Q: The target is the DUF1127 domain-containing protein from Pseudomonadota.

Target sequence: MATEHSTKPMPLRLHIAQFQWANAMMRAANRALARGDEAALARIGFSAEHVDELRQSGGFPERVFRANYRTIAYLRRHGGRHAH

Starting minibinder: MTLKLVEEILKVAKRLGNKKLIEAVEKIKKIVKDPNYDPYEVLKIVEEGAKKIKDREDKNFLFIILVAVAHEAANGPELAIKAIFLQYKSHPD

A model of the two together, with the target as the first chain:
Amino acid sequence: MATEHSTKPMPLRLHIAQFQWANAMMRAANRALARGDEAALARIGFSAEHVDELRQSGGFPERVFRANYRTIAYLRRHGGRHAH
Amino acid sequence: MTLKLVEEILKVAKRLGNKKLIEAVEKIKKIVKDPNYDPYEVLKIVEEGAKKIKDREDKNFLFIILVAVAHEAANGPELAIKAIFLQYKSHPD
């Protein structure tokens, strides 16, 4: 990466990627839950209590993912004009 | 880093006109101005804001901030999971 002499502010795009990483964690958890792999859920960082709650609910619902996609899209459109 | 994101989200909150979101983000901004801020103070404000803000997409801006805070925190993975579960519980079907 070409560098200037000082620390640049993190681009808004990288903050959005951090939030997309949270979606990836939830997708990975849903996949692990579907195959009964509690060890994988623990490796992601979920406690036994988290696992029990996810098992009862059947995983993270698509509503959460859709809300996140909409929030990311809004932030891309309106977050910092200089980011585009 | 986190301060810049919070400032951008404050602009979005003002554009949306959501007073409760604006209040929460302004409180977070005051906290993260201190480079040695306590990430759990941000968590508390996000928890309170999630209860007050009814619009699902509007409250999600608080979760973005909390995930960013988790990436900077020493106990980041634990905080990220708390953010994910808070978001999940804040979006009933």
């Amino acid at each position: 990466m070409a560098t200037e002499h000082s620390t640049k502010p993190m681009p808004l795009r990288l903050h959005i990627a951090q939030f997309q990483w949270a979606n990836a964690m939830m997708r990975a958890a849903n996949r692990a839950l579907a195959r009964g792999d509690e060890a994988a859920l623990a490796r992601i960082g979920f406690s036994a209590e988290h696992v029990d709650e996810l098992r009862q609910s059947g995983g993270f619902p698509e509503r959460v993912f859709r809300a996140n996609y909409r929030t990311i899209a809004y932030l891309r459109r309106h977050g910092g004009r200089h980011a585009h | 880093m986190t301060l810049k994101l919070v400032e951008e989200i404050l602009k979005v909150a003002k554009r949306l006109g959501n007073k409760k979101l604006i209040e929460a983000v302004e409180k977070i901004k005051k906290i993260v101005k201190d480079p040695n801020y306590d990430p759990y103070e941000v968590l508390k404000i996000v928890e309170e804001g999630a209860k007050k803000i009814k619009d699902r997409e509007d409250k999600n801006f608080l979760f973005i901030i909390l995930v960013a805070v988790a990436h900077e925190a020493a106990n980041g993975p634990e905080l990220a999971i708390k953010a994910i579960f808070l978001q999940y519980k804040s979006h009933p079907d």

A: All structures and binding effects here are computational predictions, with no experimental measurements behind them.

Q: What does L16->F do in the binder's first helix?

A: It gives a predicted loss. L16 rests against target Y74, whereas the phenylalanine design cannot be placed reliably. The larger ring may fit poorly there, and the parent sequence keeps leucine.

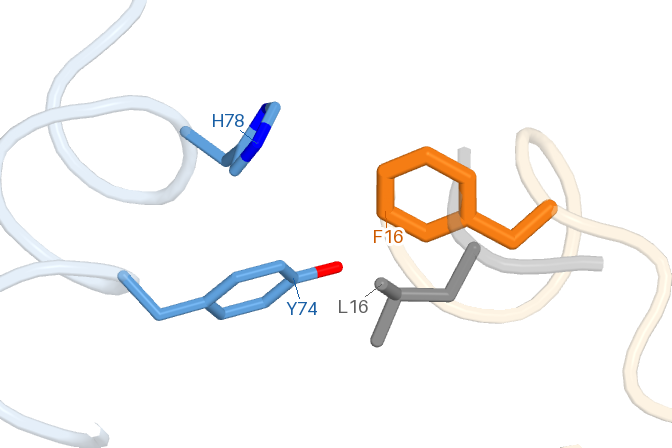
Binder edit L16->F is shown with the old side chain gray, the new one orange, and target Y74 and H78 blue. Each close-up shows one of several predicted models, with close polar atoms joined by dashes; the text follows the consensus of the predictions, so the two can differ.

Q: What about I64->E, in helix 4?

A: That design is inferior by the score and is dropped. I64 makes a nonpolar contact with target F19, and no dependable binding mode emerges with glutamate. Burying a charge against an aromatic ring is probably costly.

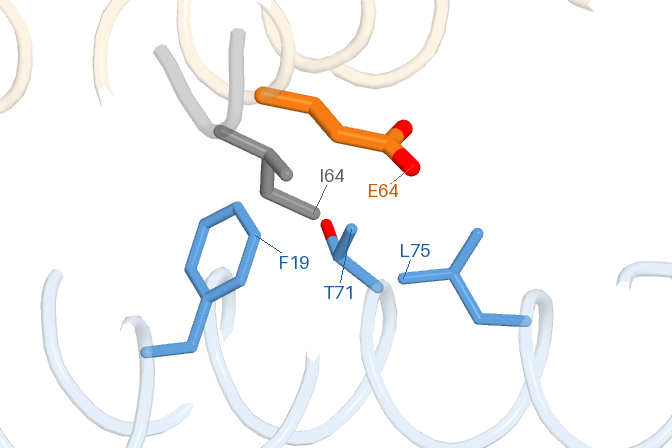
I64->E is shown with target F19, T71 and L75.

Q: And Q87->K, in helix 5?

A: It is predicted to be harmful, so the parent sequence stands. Q87 lies against target V64 and hydrogen-bonds to target N68. The lysine complex is uncertain, but a longer, charged side chain may be a poor substitute for a neutral amide.

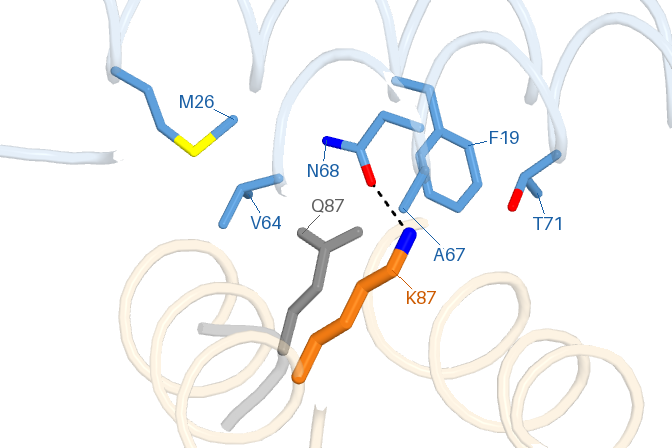
Q87->K appears among target residues including F19, V64 and N68.

Q: How does F85->W fare in the same helix?

A: It brings a large predicted gain and enters the parent sequence. F85 sits among target F46, H50, E53, L54 and F60, and tryptophan keeps all of these but F46. Nearby, binder I81 picks up target I44, binder I84 meets target F46, and binder Q87 reaches target F19. The broader ring may seat the whole helix better.

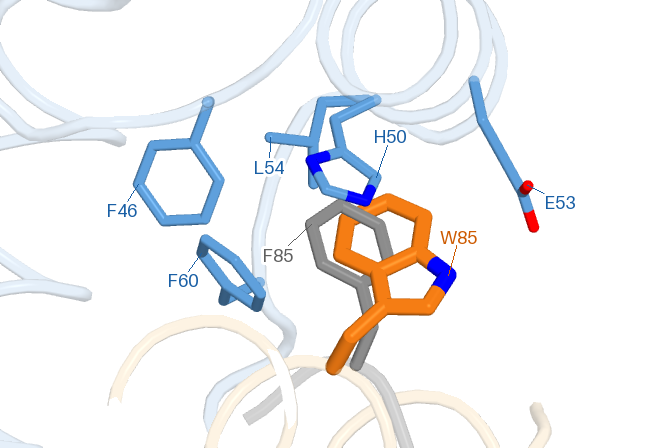
F85->W is drawn with target F46, H50, E53, L54 and F60.

Q: What comes of K4->M, in helix 1?

A: The modelled interface deteriorates, and lysine stays. K4 touches target P9, while methionine touches target P11. Elsewhere, binder V67 trades target Q18 for A22, and binder I81 trades target I44 for M25. These mixed changes offer no clear cause.

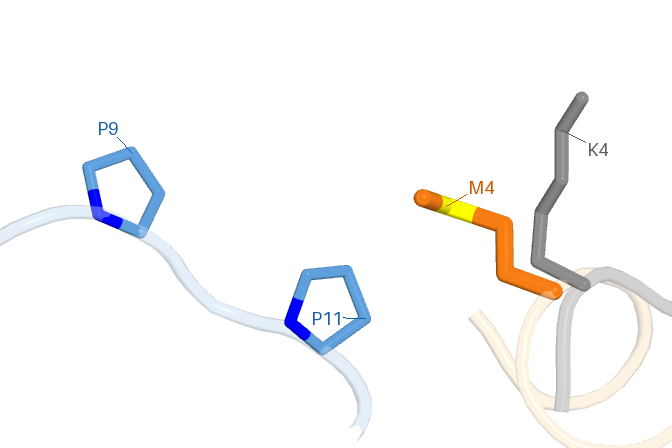
K4->M is shown beside target P9 and P11.

Q: What does L16->F do now that the binder carries W85?

A: It produces a large predicted loss and is again discarded. This time phenylalanine is modelled against target Y74, just as leucine is, so the contacts do not explain the result.

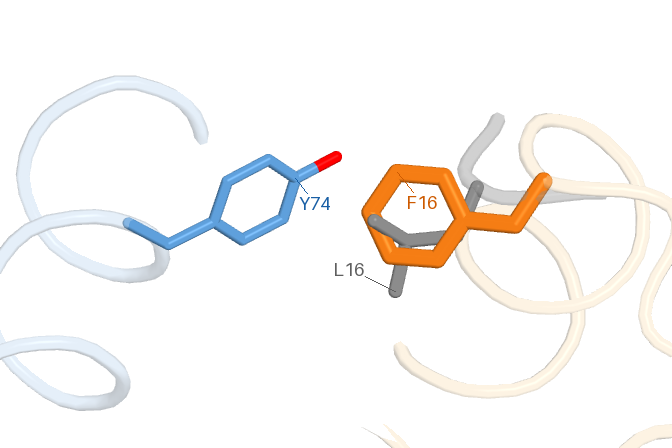
L16->F is pictured with target Y74.

Q: What about V12->N/R56->Q, in helix 1 and a loop?

A: The design is far inferior by the score, and neither edit is kept. Binder V12 contacts target Y74, and binder R56 sits near the similarly charged target R63. The edited binder has no trustworthy placement. Losing nonpolar packing may outweigh any relief of repulsion, but the effects cannot be separated.

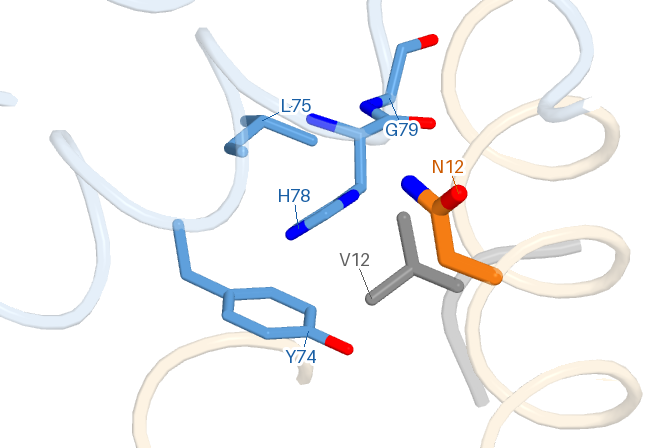
V12->N is shown near target Y74, L75 and H78, with the variant overlaid on the earlier design's pose.

Q: How does F61->Y turn out in helix 4?

A: It is predicted to be very harmful, so phenylalanine remains. F61 nestles against target T71, Y74 and L75, and with tyrosine the arrangement becomes uncertain. The added hydroxyl may lack room or a hydrogen-bond partner.

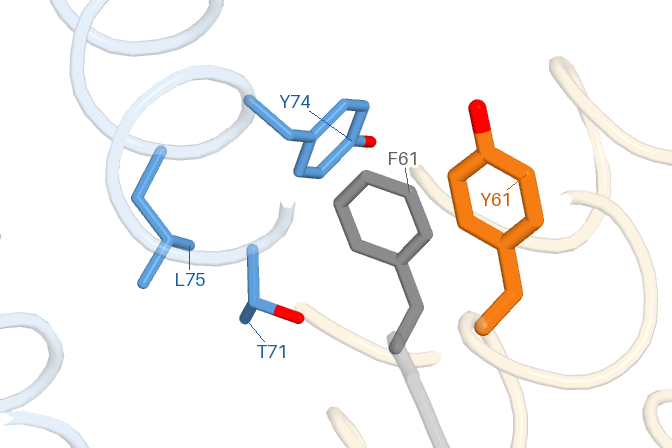
F61->Y appears with target T71, Y74 and L75.

Q: And N60->Q/K89->R, in helices 4 and 5?

A: The pair gives a large predicted loss and is set aside. Binder N60 hydrogen-bonds to target N68, T71 and the backbone of A67, while binder K89 forms a salt bridge with target E53. No reliable complex is predicted afterward. Both edits preserve chemical character but add reach, which could upset these bonds; either might be responsible.

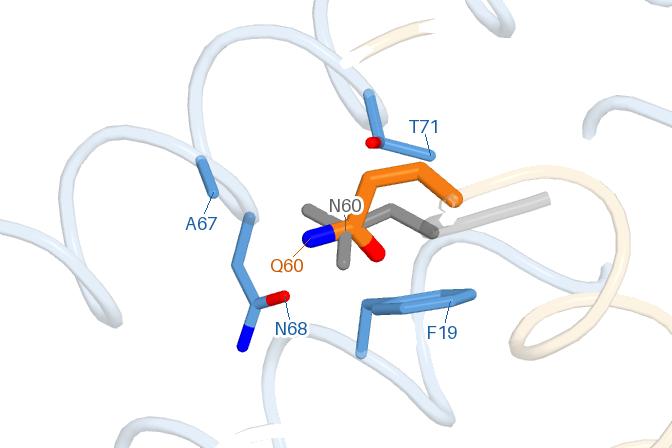
N60->Q is drawn with target F19, A67, N68 and T71.

Q: What happens with W85->Y?

A: The modelled interface deteriorates sharply, and tryptophan is retained. W85 lies against target H50, E53, L54 and F60, whereas tyrosine yields no convincing placement. Since phenylalanine does dock here, the hydroxyl is a likelier culprit than ring size alone.

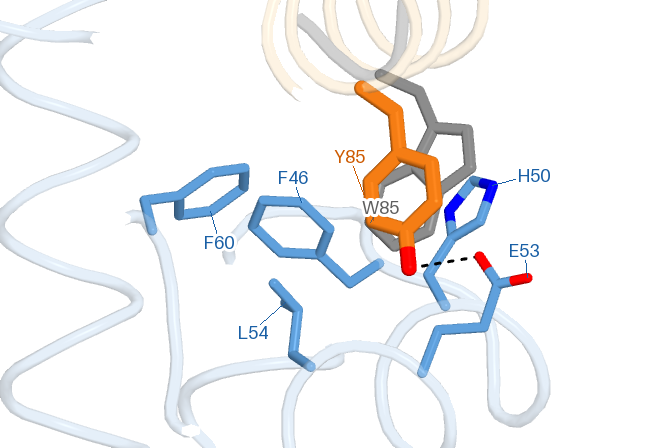
W85->Y is shown amid target F46, H50, E53, L54 and F60.

Q: What does E57->R do in helix 4?

A: The modelled interface improves, and this design becomes the parent sequence. Glutamate forms a salt bridge with target R70. Arginine gives that up, along with contact to target A67, but still lies along R70, keeps the backbone hydrogen bond to target T71, and adds packing against target T71 and Y74. Binder W85 also gains target F46, though binder I64 loses target L75. The new packing seems to outweigh the neighboring positive charges.

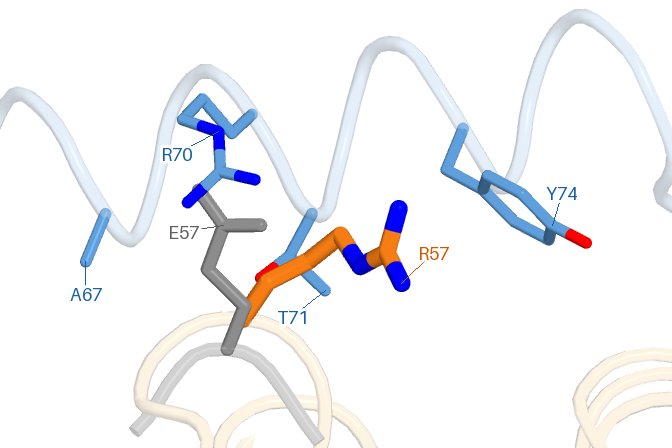
E57->R is pictured with target A67, R70, T71 and Y74.

Q: How about M1->L, at the binder's N terminus?

A: It is far inferior by the score and is not adopted. Methionine only grazes target M10 and H15, leucine finds no consistent partner, and binder K4 loses target P9. Such small changes hardly account for the size of the drop.

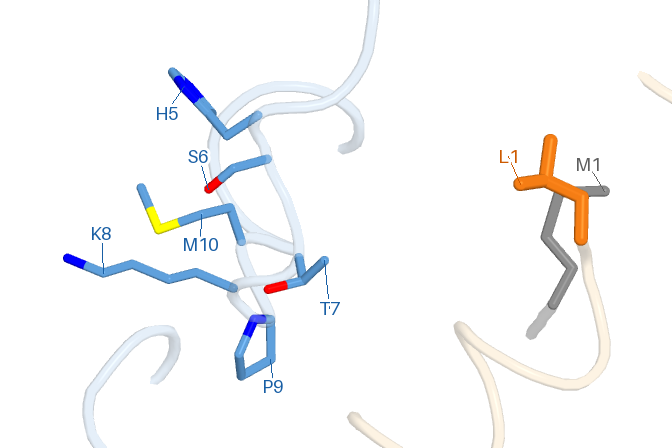
M1->L is shown with the target stretch from H5 to M10.

Q: And M1->R/Y88->A, at the terminus and in helix 5?

A: Together they are predicted to be very harmful, leaving the parent sequence unchanged. Arginine, like methionine, merely brushes the target. Binder Y88 covers target E53, L54, F60 and P61 and hydrogen-bonds to S57, while alanine retains only F60. Binder I84 also loses target F46. Removing the ring is a plausible cause, though that edit is not isolated.

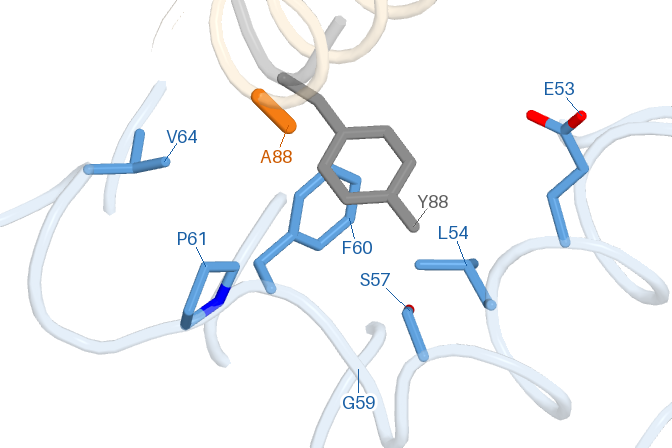
Y88->A appears with target residues including E53, L54, S57, F60 and P61.

Q: What is the result of R15->F, in helix 1?

A: A predicted loss, so arginine stays. R15 leans on target H78 and hydrogen-bonds to it, whereas phenylalanine only skims target Y74 and H78. Binder E8 also loses its bond to the backbone of target G80. Added packing elsewhere apparently cannot replace these polar contacts.

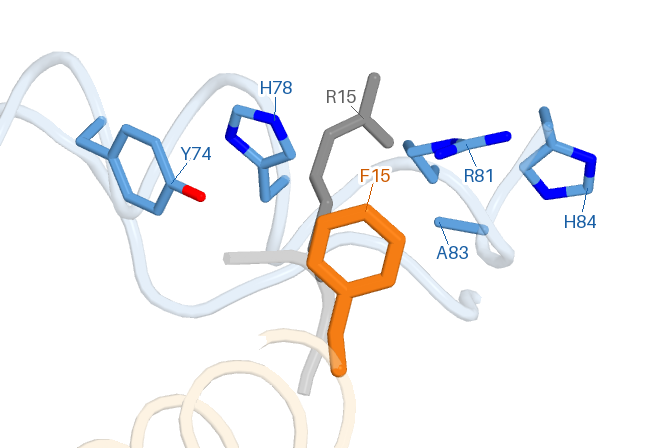
R15->F is drawn near target Y74, H78 and R81.

Q: What about A68->E, in helix 4?

A: The modelled interface deteriorates greatly, and the edit is dropped. Alanine lightly touches target H15 and Q18. Glutamate gains a hydrogen bond to Q18, but binder K4 loses target P9 and binder R57 loses target R70. Accommodating a larger, charged group may cost more than the bond returns.

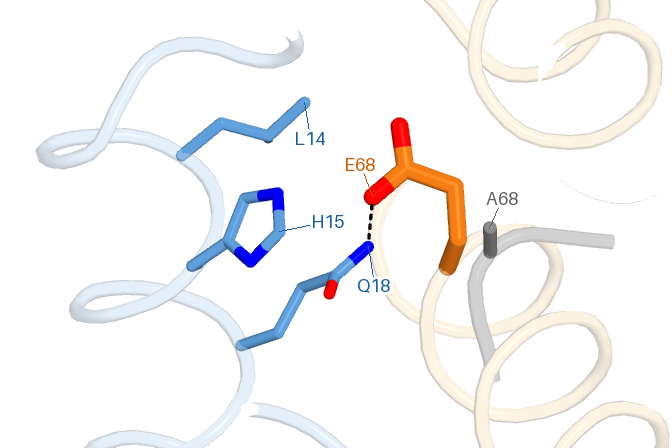
A68->E is shown beside target L14, H15 and Q18.

Q: How does H71->F/Q87->N fare, in helices 4 and 5?

A: The design is far superior by the score, and both edits join the parent sequence. Phenylalanine meets target Q18 and W21 as histidine does, but with a less polar ring. The shorter asparagine keeps the hydrogen bond to target N68 and releases target F19, which binder F63 now contacts. Binder I84 and Y88 lose target M25 and L54, respectively. Better aromatic packing may explain the gain, but neither edit can be credited alone.

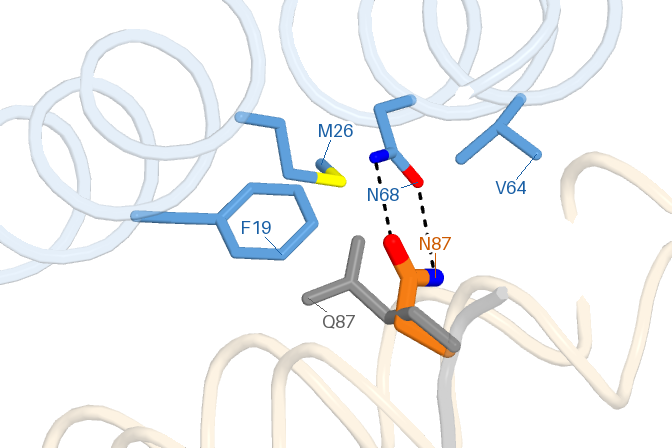
Q87->N is pictured with target F19, M26, V64 and N68.

Q: What follows from F71->I?

A: A large predicted loss follows, so phenylalanine is kept. Its contacts with target Q18 and W21 vanish, and isoleucine finds no lasting replacement. The binder shifts, and its I84 leaves target A22. This site seems to prefer a flat ring, which histidine also offers, to a branched aliphatic group.

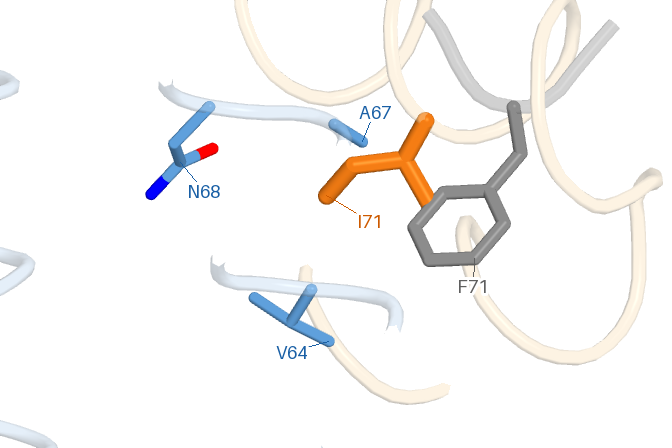
F71->I is shown with target V64, A67 and N68, with the old binder overlaid on the new pose.

Q: And H91->F, in the binder's C-terminal loop?

A: It is predicted to be very harmful and is left out. Both residues make a backbone hydrogen bond to target R63, and phenylalanine adds packing against target V64 and A67. Binder R57 loses its packing with target R70, but the contacts give no clear reason for so large a loss.

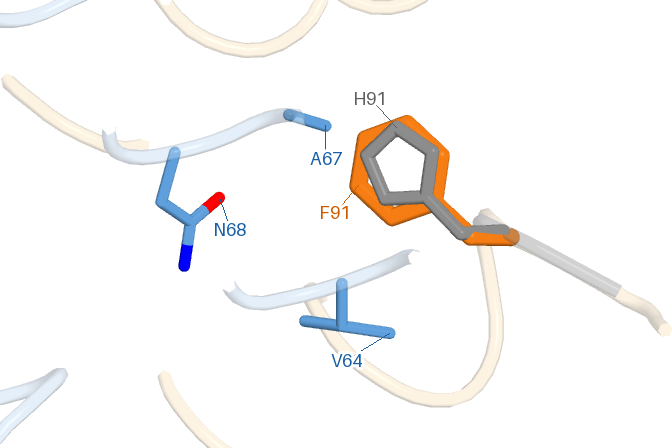
H91->F appears beside target V64, A67 and N68.

Q: What does R57->M do?

A: It is predicted to be harmless, scoring about the same, and the parent sequence keeps arginine. Methionine preserves the packing against target R70, T71 and Y74 and the backbone bond to T71, without a positive charge. This suggests that a long side chain with nonpolar surface matters more here than being positive.

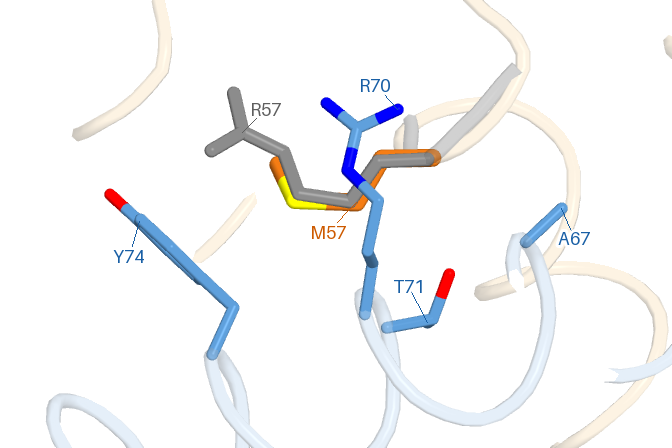
R57->M is drawn with target A67, R70, T71 and Y74.

Q: Which design is best overall?

A: The one carrying E57->R/H71->F/F85->W/Q87->N. It is far superior to the start by the score, and its interface is predicted with confidence.

Final sequence: MTLKLVEEILKVAKRLGNKKLIEAVEKIKKIVKDPNYDPYEVLKIVEEGAKKIKDRRDKNFLFIILVAVAFEAANGPELAIKAIWLNYKSHPD

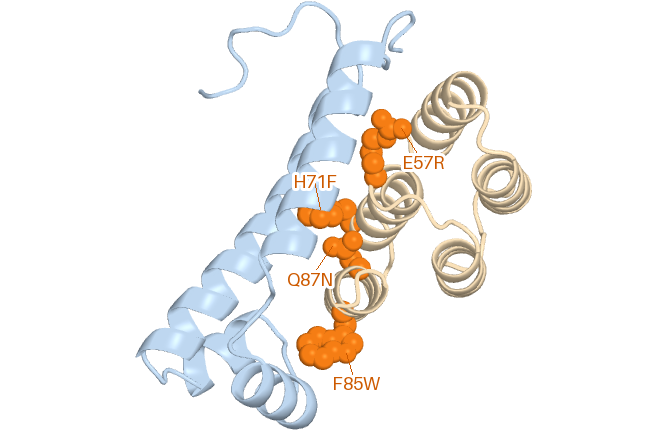
The whole final complex is shown with the target pale blue, the binder pale orange, and side chains that differ from the start as orange spheres.

Q: What does this target want from a binder?

A: The predictions favor a largely hydrophobic face on binder helices 4 and 5. That means tryptophan at 85 against target F46, H50, L54 and F60, an aromatic ring at 71 against target Q18 and W21, and probably a large ring at 88 over target F60 and P61. They also favor phenylalanine at 61 by target Y74 and L75, a nonpolar residue at 64 against target F19, and long arginine or methionine at 57.

Around that core, the preferred design has short amides at binder 60 and 87 bonding to target N68, a small residue at binder 68, and binder V12, R15 and L16 covering target Y74 and H78.

The predictions discourage tyrosine at binder 61 or 85, glutamate at 64 or 68, lysine at 87, isoleucine at 71, and phenylalanine at 15, 16 or 91. Even the lightly engaged binder M1 and K4 score better than their replacements, and an extra contact alone does not ensure a predicted gain.